# Tuning an antibody against an EthD family reductase

The starting design is an antibody Fv modelled against a largely helical patch of an EthD family reductase from Streptomyces apricus. Nothing here was measured: all structures and effects on binding are computed predictions.

Target: MIKMVMTLKRREGMTHDEFTHYQRNVHRPLLMSIPEAEQYIRRFVVSYPVPVPNCPEPDYDSVVETWFDTMDDLNALLFSENFLKTVDPDHKNFVDLNSFGSIISEEEVVIGADLTG

Starting design: VH: EVQLQESGPSLVKPSQTLSLTCSVTGDSVDIGFWSWIRKFPGNKLEYMGYIDFLENTYYHPSLKSRISITRDTSKNQYYLQLNSVTTEDTATYYCARLSFSYWGQGTSVTVSS VL: DIVLTQSPATLSVTPGDSVSLSCRASQSVESDLHWYQQKSHESPRLLIKYASRLASGIPSRFSGSGSGTDFTLSINSVETEDFGMYFCQQSYDEPTTFGGGTKLEIK

The two are predicted to dock like this:
């Protein structure tokens, strides 16, 4: 199981709420519209920062986590023609590409392993 | 520092087109989402729709056949056009940027013969 | 459309009283519910965003709580400047919708 983590900062001039609206209602449906997303994504989570009193403004407006079974599955999505020509270019419409960050990772669950019902 | 100001006619006859302008200062309509909202007699608020920085529009389904929202970035303005008005379109019309932290002062429009 | 039902329609109180205003959504809106105040002849003013987060410049006597379908705006020790209309608004699903409002008036 491989997880890609992306940190996203809103483009200049956009409010946080406008960024959230765009990501939720425009970009996320665009990603989910391509067949590679359904085929390869196992879990997709977006985290939004919570204001903390007396702390600096967060460096980013959301963190996106995407799980894949294997590295090959991750590459099959990210290097697909659909992703490269339609999904990835949309990032410039709402993301500050100079502040974009990503890692590809494996999880080590230290507490809360096997959250089963 | 961001200010929005509605302008347009206060009286429109039934079956005519209502045209309103929102003038924006302290911010740019080149980015973001720019909305129209109206408040009916009896204090009911209705979200009408928006135009965004890519020229995409969203319109409330009940208005979709009659509404048009446009912008002019050179004048830093955006516009509402509502066709075929009836007395039920009598309301105070507001412009606002999405998240609704900034609203215009509102302009009262009466649709009457 | 997500329907927001506000209750009571009118709330008559004496300055210094504490009050709670209710907003109920026809389906879950998670925490994407916001509260506005509108005084006579003024534009709406954002009070609370995302159910419980106080907007900039809003007095701490205002607070919000709830998630899902049931939301509450609370005013601790109402001041004379607080009288007016209060609206809830959901941003979870398009179209964005508003509640019918609660009028807070002097007894």
């Amino acid at each position: 199981m491989i997880k890609m983590v992306m940190t996203l900062k809103r483009r200049e001039g956009m409010t946080h709420d406008e960024f959230t609206h765009y990501q939720r209602n425009v970009h996320r449906p665009l990603l989910m519209s391509i067949p590679e997303a359904e085929q390869y994504i196992r879990r997709f989570v977006v985290s939004y920062p919570v204001p903390v009193p007396n702390c600096p403004e967060p460096d980013y407006d959301s963190v996106v986590e995407t799980w894949f079974d294997t590295m090959d599955d991750l590459n099959a999505l990210l290097f697909s023609e659909n992703f490269l020509k339609t999904v990835d270019p949309d990032h410039k419409n709402f993301v500050d590409l100079n502040s974009f960050g990503s890692i590809i990772s494996e999880e080590e669950v230290v507490i809360g392993a096997d959250l089963t019902g | 520092e961001v200010q929005l100001q509605e302008s347009g006619p206060s009286l429109v006859k039934p079956s005519q087109t209502l045209s309103l302008t929102c003038s924006v200062t302290g911010d740019s309509v080149d980015i973001g989402f720019w909305s129209w909202i109206r408040k009916f007699p009896g204090n009911k608020l209705e979200y009408m729709g928006y135009i965004d920085f890519l020229e995409n529009t969203y319109y409330h389904p009940s208005l979709k056949s009659r509404i048009s929202i446009t912008r002019d970035t050179s004048k830093n303005q955006y516009y509402l056009q509502l066709n075929s008005v009836t007395t039920e379109d009598t309301a105070t019309y507001y412009c606002a940027r999405l998240s609704f932290s900034y609203w215009g002062q509102g302009t009262s429009v009466t649709v009457s013969s | 459309d997500i329907v927001l039902t506000q209750s009571p329609a009118t709330l008559s109180v004496t300055p210094g009283d504490s009050v709670s205003l209710s907003c109920r959504a026809s389906q879950s809106v998670e925490s994407d519910l916001h509260w506005y105040q509108q005084k006579s002849h003024e534009s709406p003013r954002l009070l609370i965003k995302y159910a419980s987060r106080l907007a900039s410049g809003i007095p701490s006597r205002f607070s919000g709580s709830g998630s899902g379908t049931d939301f509450t705006l609370s005013i601790n020790s109402v001041e004379t400047e607080d009288f007016g209309m209060y609206f809830c608004q959901q941003s979870y699903d398009e179209p964005t919708t508003f509640g019918g409002g609660t009028k807070l008036e002097i007894k």

Numbering is sequential along each chain. Heavy-chain Phe33, Tyr50, Phe53, Leu54 and Leu98 cover the area around target His21 and Tyr22, while heavy-chain Arg97 pairs with target Glu18. Light-chain Tyr50 meets target Asp17, and light-chain Asp32 pairs with target Arg24.

Each candidate is made from, and compared with, the working design, meaning the best so far.

## Heavy-chain Phe53 to Tyr and Leu54 to Ile

Q: What do these two conservative CDR-H2 changes do?

A: They bring a large predicted loss. Both original residues rest against target Tyr22 and Asn93, and the phenylalanine also reaches target Met14. The candidate cannot be placed reliably, and the effects of the added hydroxyl and shifted branch cannot be separated.

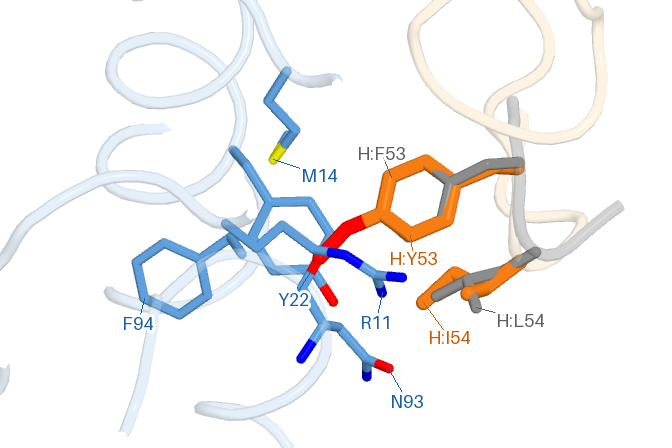
Heavy-chain Phe53 to Tyr and Leu54 to Ile (old gray, new orange) near target Met14, Tyr22 and Asn93 (blue). Throughout, dashed lines are the polar contacts of just the one model drawn; only those that persist from model to model count as bonds in the text.

## Heavy-chain Phe33 to Gly

Q: How does glycine fare at this CDR-H1 position?

A: The modelled interface deteriorates sharply. The phenylalanine lies against target Glu18, His21 and Tyr22. No dependable pose emerges with glycine, but removing the ring probably leaves a cavity.

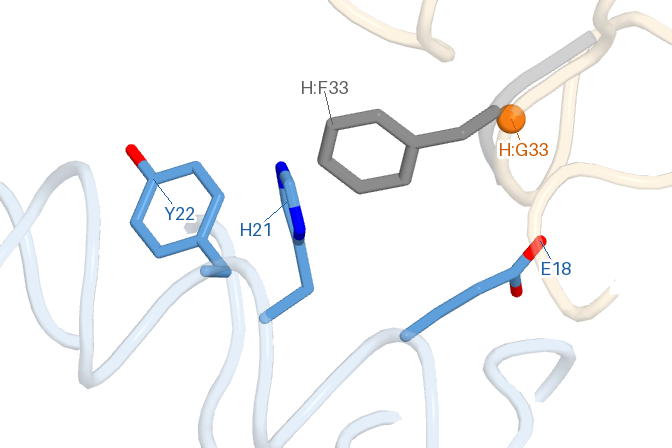
Heavy-chain Phe33 to Gly, overlaid on the earlier pose, with target Glu18, His21 and Tyr22.

## Heavy-chain Phe53 to Ser

Q: What follows from a small polar residue here in CDR-H2?

A: The predicted effect is negative. The candidate's placement is uncertain, though serine is presumably too short to cover target Met14, Tyr22 and Asn93 as the ring does.

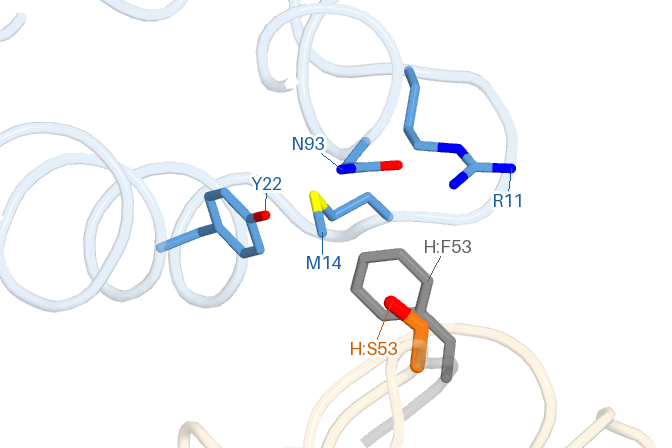
Heavy-chain Phe53 to Ser beside target Met14, Tyr22 and Asn93.

## Heavy-chain Phe33 to Leu and Leu54 to Ile

Q: How does this aliphatic pair compare?

A: It is expected to make a much weaker binder. Both original side chains touch target Tyr22, so packing there may suffer. Without a trustworthy pose that remains a guess, and neither change can be singled out.

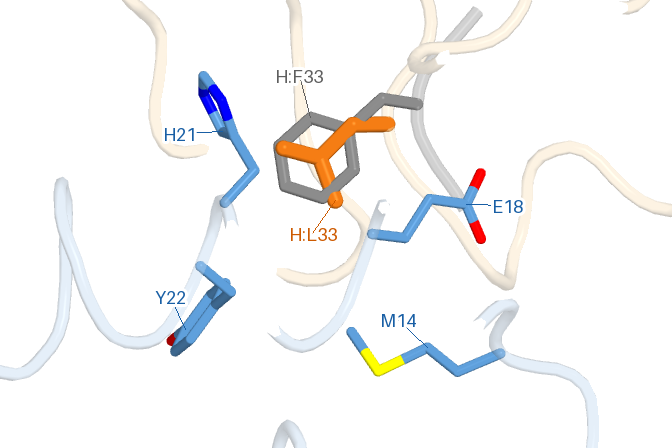
Heavy-chain Phe33 to Leu near target Glu18, His21 and Tyr22.

## Light-chain Tyr50 to Phe and Glu94 to Asp

Q: What comes of these changes in CDR-L2 and CDR-L3?

A: A predicted loss results. Phenylalanine lacks the hydroxyl that hydrogen-bonds to target Asp17, and aspartate is shorter than the glutamate lying against target His21. Either could matter, but the new geometry is unresolved.

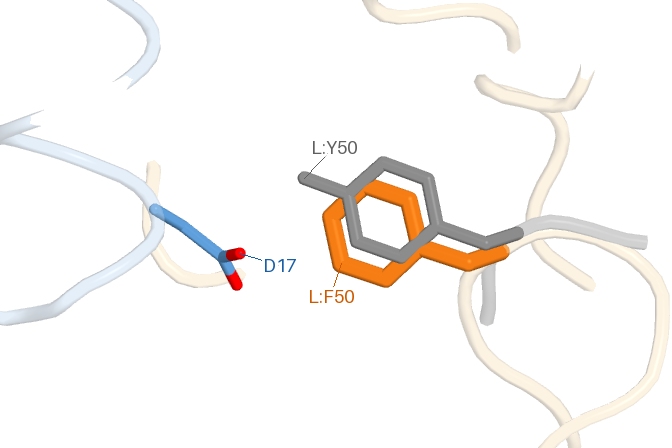
Light-chain Tyr50 to Phe, overlaid on the earlier pose, with target Asp17.

## Heavy-chain Ser99 to Gly and light-chain Glu30 to Leu

Q: What happens when CDR-H3 and CDR-L1 change together?

A: The predicted gain is large, and this candidate becomes the working design. The serine sat against target Asp17, which glycine only grazes. The glutamate had no stable partner, whereas leucine brushes target Arg24 and Tyr48.

Elsewhere, heavy-chain Leu98 now reaches target Asp17 and light-chain Tyr92 settles against target Arg24, while heavy-chain Ile31 loses target Met14. The loops may be seating more closely, although neither change can be credited alone.

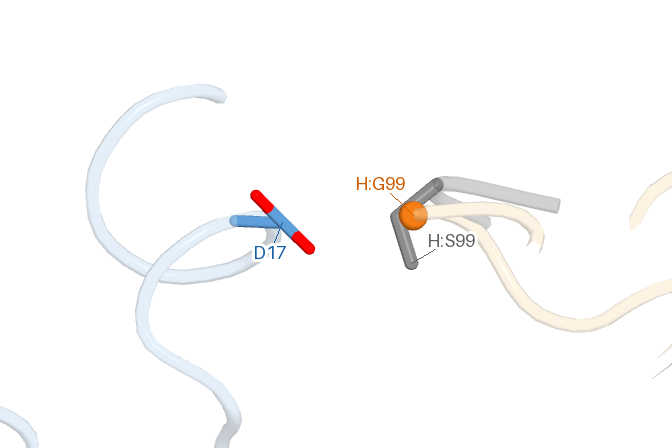
Heavy-chain Ser99 to Gly beside target Asp17.

## Heavy-chain Arg97 to Gln

Q: How does a neutral amide do in this part of CDR-H3?

A: The predicted effect is strongly negative. Arginine forms a salt bridge with target Glu18 and a hydrogen bond to the backbone of target Gly13. The candidate has no reliable pose, but the lost charge and reach are likely causes.

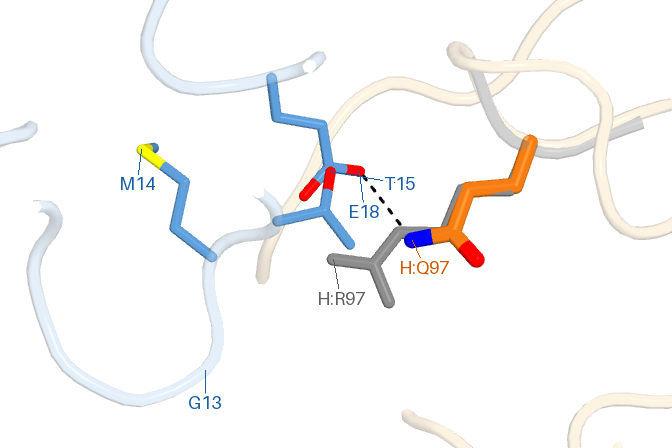
Heavy-chain Arg97 to Gln near target Gly13 and Glu18.

## Light-chain Ala55 to Leu

Q: What does extra bulk do here in CDR-L2?

A: The prediction is essentially unchanged, and alanine stays. Neither residue makes lasting contact with the target, which probably explains the tolerance.

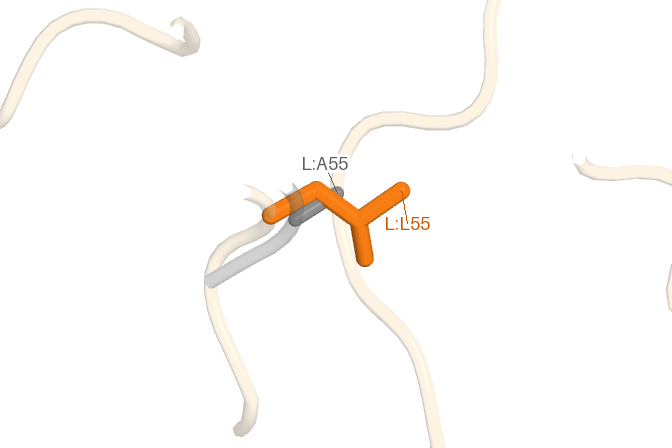
Light-chain Ala55 to Leu, with no target residue close enough to draw.

## Light-chain Asp32 to Leu

Q: How does a nonpolar residue fare at this CDR-L1 site?

A: The candidate is expected to be a weaker binder. A salt bridge with target Arg24 gives way to a glancing touch. Heavy-chain Ile31 regains target Met14, apparently too little to offset the missing charge pair.

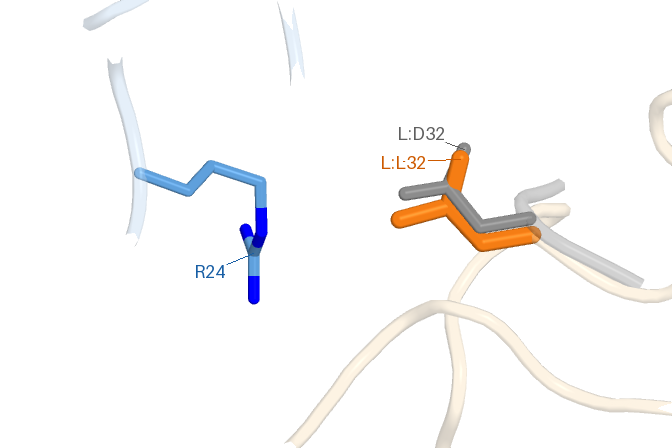
Light-chain Asp32 to Leu beside target Arg24.

## Heavy-chain Phe33 to Leu

Q: What does this change do by itself?

A: It produces a large predicted loss. Leucine keeps the backbone hydrogen bond to target Glu18 and the packing against target Glu18 and His21. However, both it and heavy-chain Leu54 lose target Tyr22, suggesting that the phenyl ring holds this cluster together.

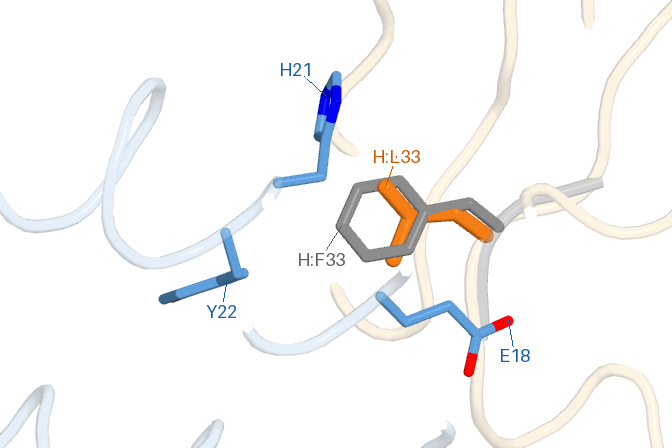
Heavy-chain Phe33 to Leu with target Glu18, His21 and Tyr22.

## Heavy-chain Leu54 to His and Leu98 to Thr

Q: What if these leucines in CDR-H2 and CDR-H3 turn polar?

A: The modelled interface deteriorates greatly. The first leucine covers target Tyr22 and Asn93, and the second spans target Asp17, Glu18 and His21. Lost nonpolar packing is plausible, but the pose is uncertain and each change's share unknown.

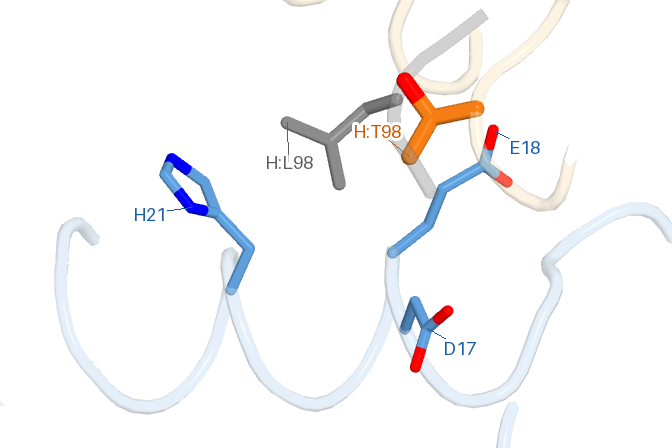
Heavy-chain Leu98 to Thr near target Asp17, Glu18 and His21.

## Heavy-chain Leu54 to His and light-chain Tyr50 to Ser

Q: How does the same histidine do alongside a CDR-L2 serine?

A: Together they give a predicted loss. Histidine gains a hydrogen bond to target Asn93 but leaves target Tyr22. Serine gives up the tyrosine's packing against target His16, Asp17 and Pro51, along with its hydrogen bond. The new bond seems not to repay these combined losses.

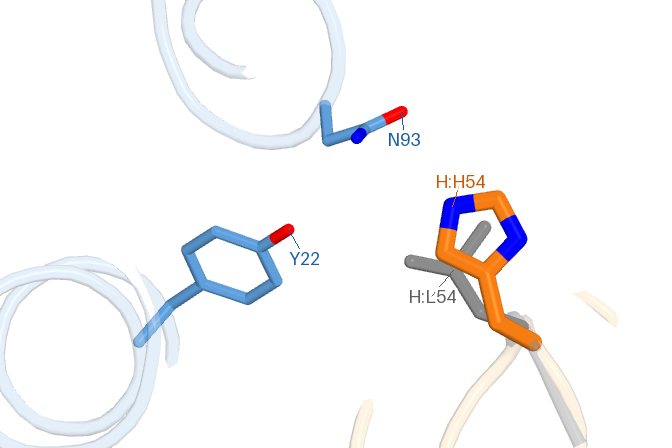
Heavy-chain Leu54 to His beside target Tyr22 and Asn93.

## Heavy-chain Gly99 to Pro

Q: What is the effect of proline in CDR-H3?

A: A much weaker binder is expected. Glycine only skims target Asp17, so lost contact explains little, and no clear pose is found with proline. Its ring may crowd the site or restrict a backbone shape the loop needs.

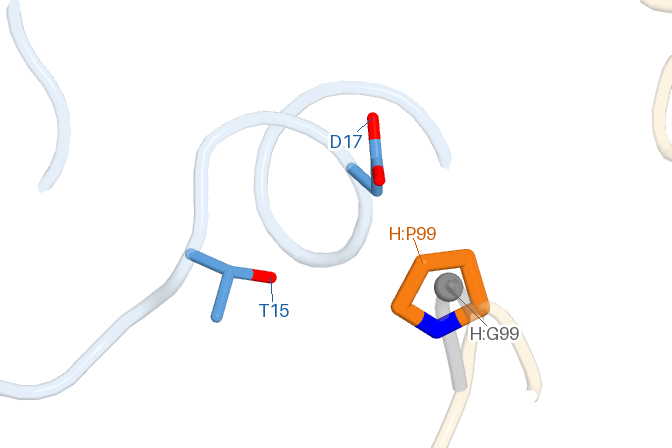
Heavy-chain Gly99 to Pro near target Thr15 and Asp17.

## Light-chain Tyr92 to Asn

Q: How does an amide compare with this CDR-L3 ring?

A: The predicted effect is about neutral, and tyrosine is kept. It lies against target Arg24 and makes a backbone hydrogen bond to it, whereas asparagine hardly reaches it. Those contacts appear to contribute little.

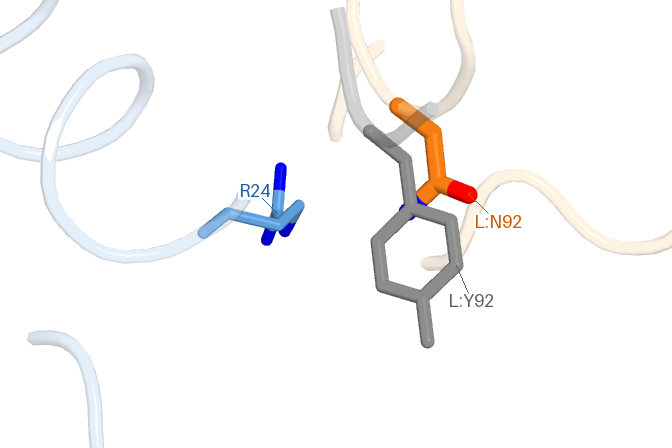
Light-chain Tyr92 to Asn beside target Arg24.

## Light-chain Asp32 to Glu

Q: What does a longer acid do in CDR-L1?

A: The modelled interface improves, and the change joins the working design. Both acids form a salt bridge with target Arg24, so the contacts alone do not explain the gain. The extra methylene may let the charges meet with less strain.

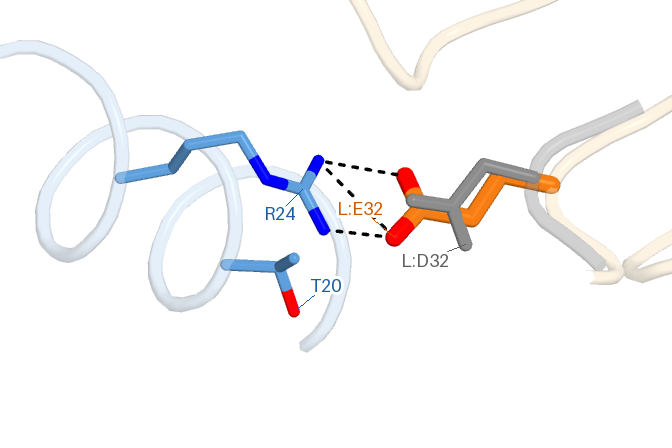
Light-chain Asp32 to Glu near target Thr20 and Arg24.

## Heavy-chain Ile31 to Thr and Asn56 to Asp

Q: What follows from these CDR-H1 and CDR-H2 changes?

A: Predicted binding holds about level, and neither is carried forward. Threonine trades packing against target Arg11 and Gly13 for hydrogen bonds to both, perhaps an even exchange once the cost of shedding water is paid. Heavy-chain position 56 has no persistent target contact either way.

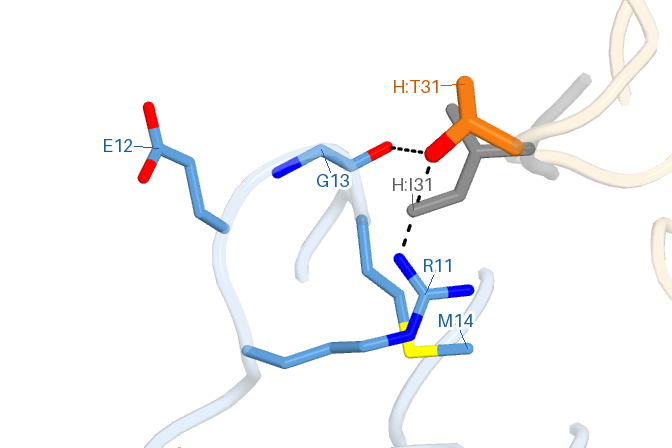
Heavy-chain Ile31 to Thr beside target Arg11 and Gly13.

## Heavy-chain Phe33 to Tyr and Leu54 to His

Q: How do two polar rings fare at these positions?

A: Their predicted effect is negative. Tyrosine retains target Glu18 and His21, and histidine retains target Asn93, but neither touches target Tyr22. Light-chain Glu94 also loses target Asn25. Uncovering target Tyr22 is again a likely cost, though either change could be responsible.

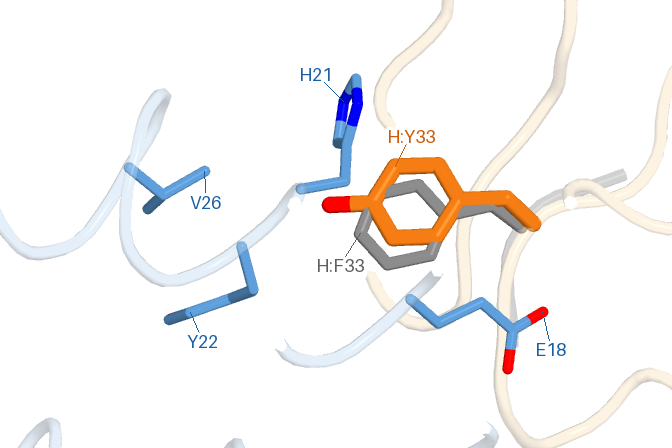
Heavy-chain Phe33 to Tyr near target Glu18, His21 and Tyr22.

## Heavy-chain Tyr50 to Gln

Q: What happens with glutamine at this CDR-H2 site?

A: The modelled interface deteriorates. The hydrogen bond to target His21 survives, but the ring's packing does not. Although heavy-chain Tyr58 picks up that histidine, light-chain Glu94 loses it, and heavy-chain Arg97 and Leu98 lose packing against target Glu18 and Asp17, respectively. The ring seems to support its neighbours too.

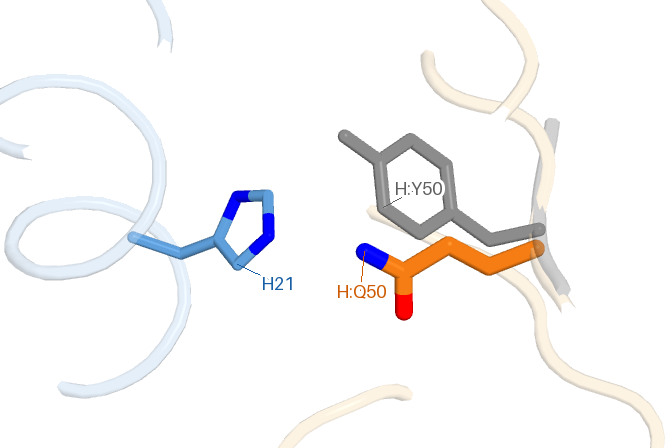
Heavy-chain Tyr50 to Gln beside target His21.

## The resulting design

The best design carries heavy-chain Ser99 to Gly with light-chain Glu30 to Leu and Asp32 to Glu. It is expected to be a much stronger binder than the start, with moderate confidence in its modelled interface.

Final design: VH: EVQLQESGPSLVKPSQTLSLTCSVTGDSVDIGFWSWIRKFPGNKLEYMGYIDFLENTYYHPSLKSRISITRDTSKNQYYLQLNSVTTEDTATYYCARLGFSYWGQGTSVTVSS VL: DIVLTQSPATLSVTPGDSVSLSCRASQSVLSELHWYQQKSHESPRLLIKYASRLASGIPSRFSGSGSGTDFTLSINSVETEDFGMYFCQQSYDEPTTFGGGTKLEIK

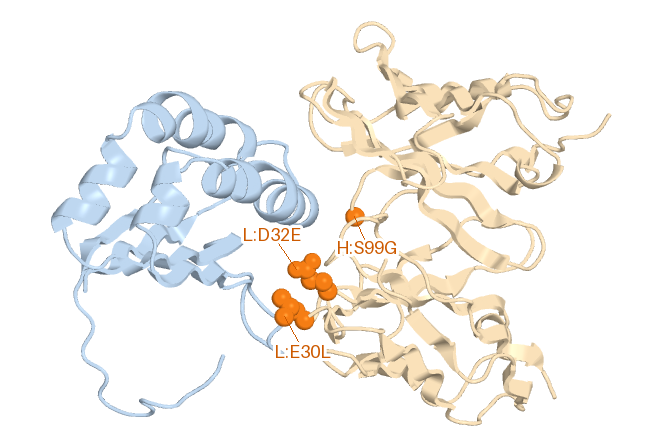
The whole complex, with the target pale blue, the binder pale orange and the changed side chains as orange spheres.

## What this target wants from a binder

The predictions favor nonpolar cover around target His21 and Tyr22, supplied by heavy-chain Phe33 and Phe53 and the ring of heavy-chain Tyr50. Heavy-chain Leu54 and Leu98 also look worth keeping, as does light-chain Tyr50 at target Asp17, though their evidence comes from paired changes.

Around that patch, they favor complementary charges: heavy-chain Arg97 for target Glu18, and an acid at light-chain position 32, preferably glutamate, for target Arg24. Heavy-chain Gly99 and light-chain Leu30 are favored as a pair.

They argue against uncovering target Tyr22, removing either of those salt bridges, putting proline at heavy-chain position 99, or relying on a hydrogen bond to replace packing in the central patch.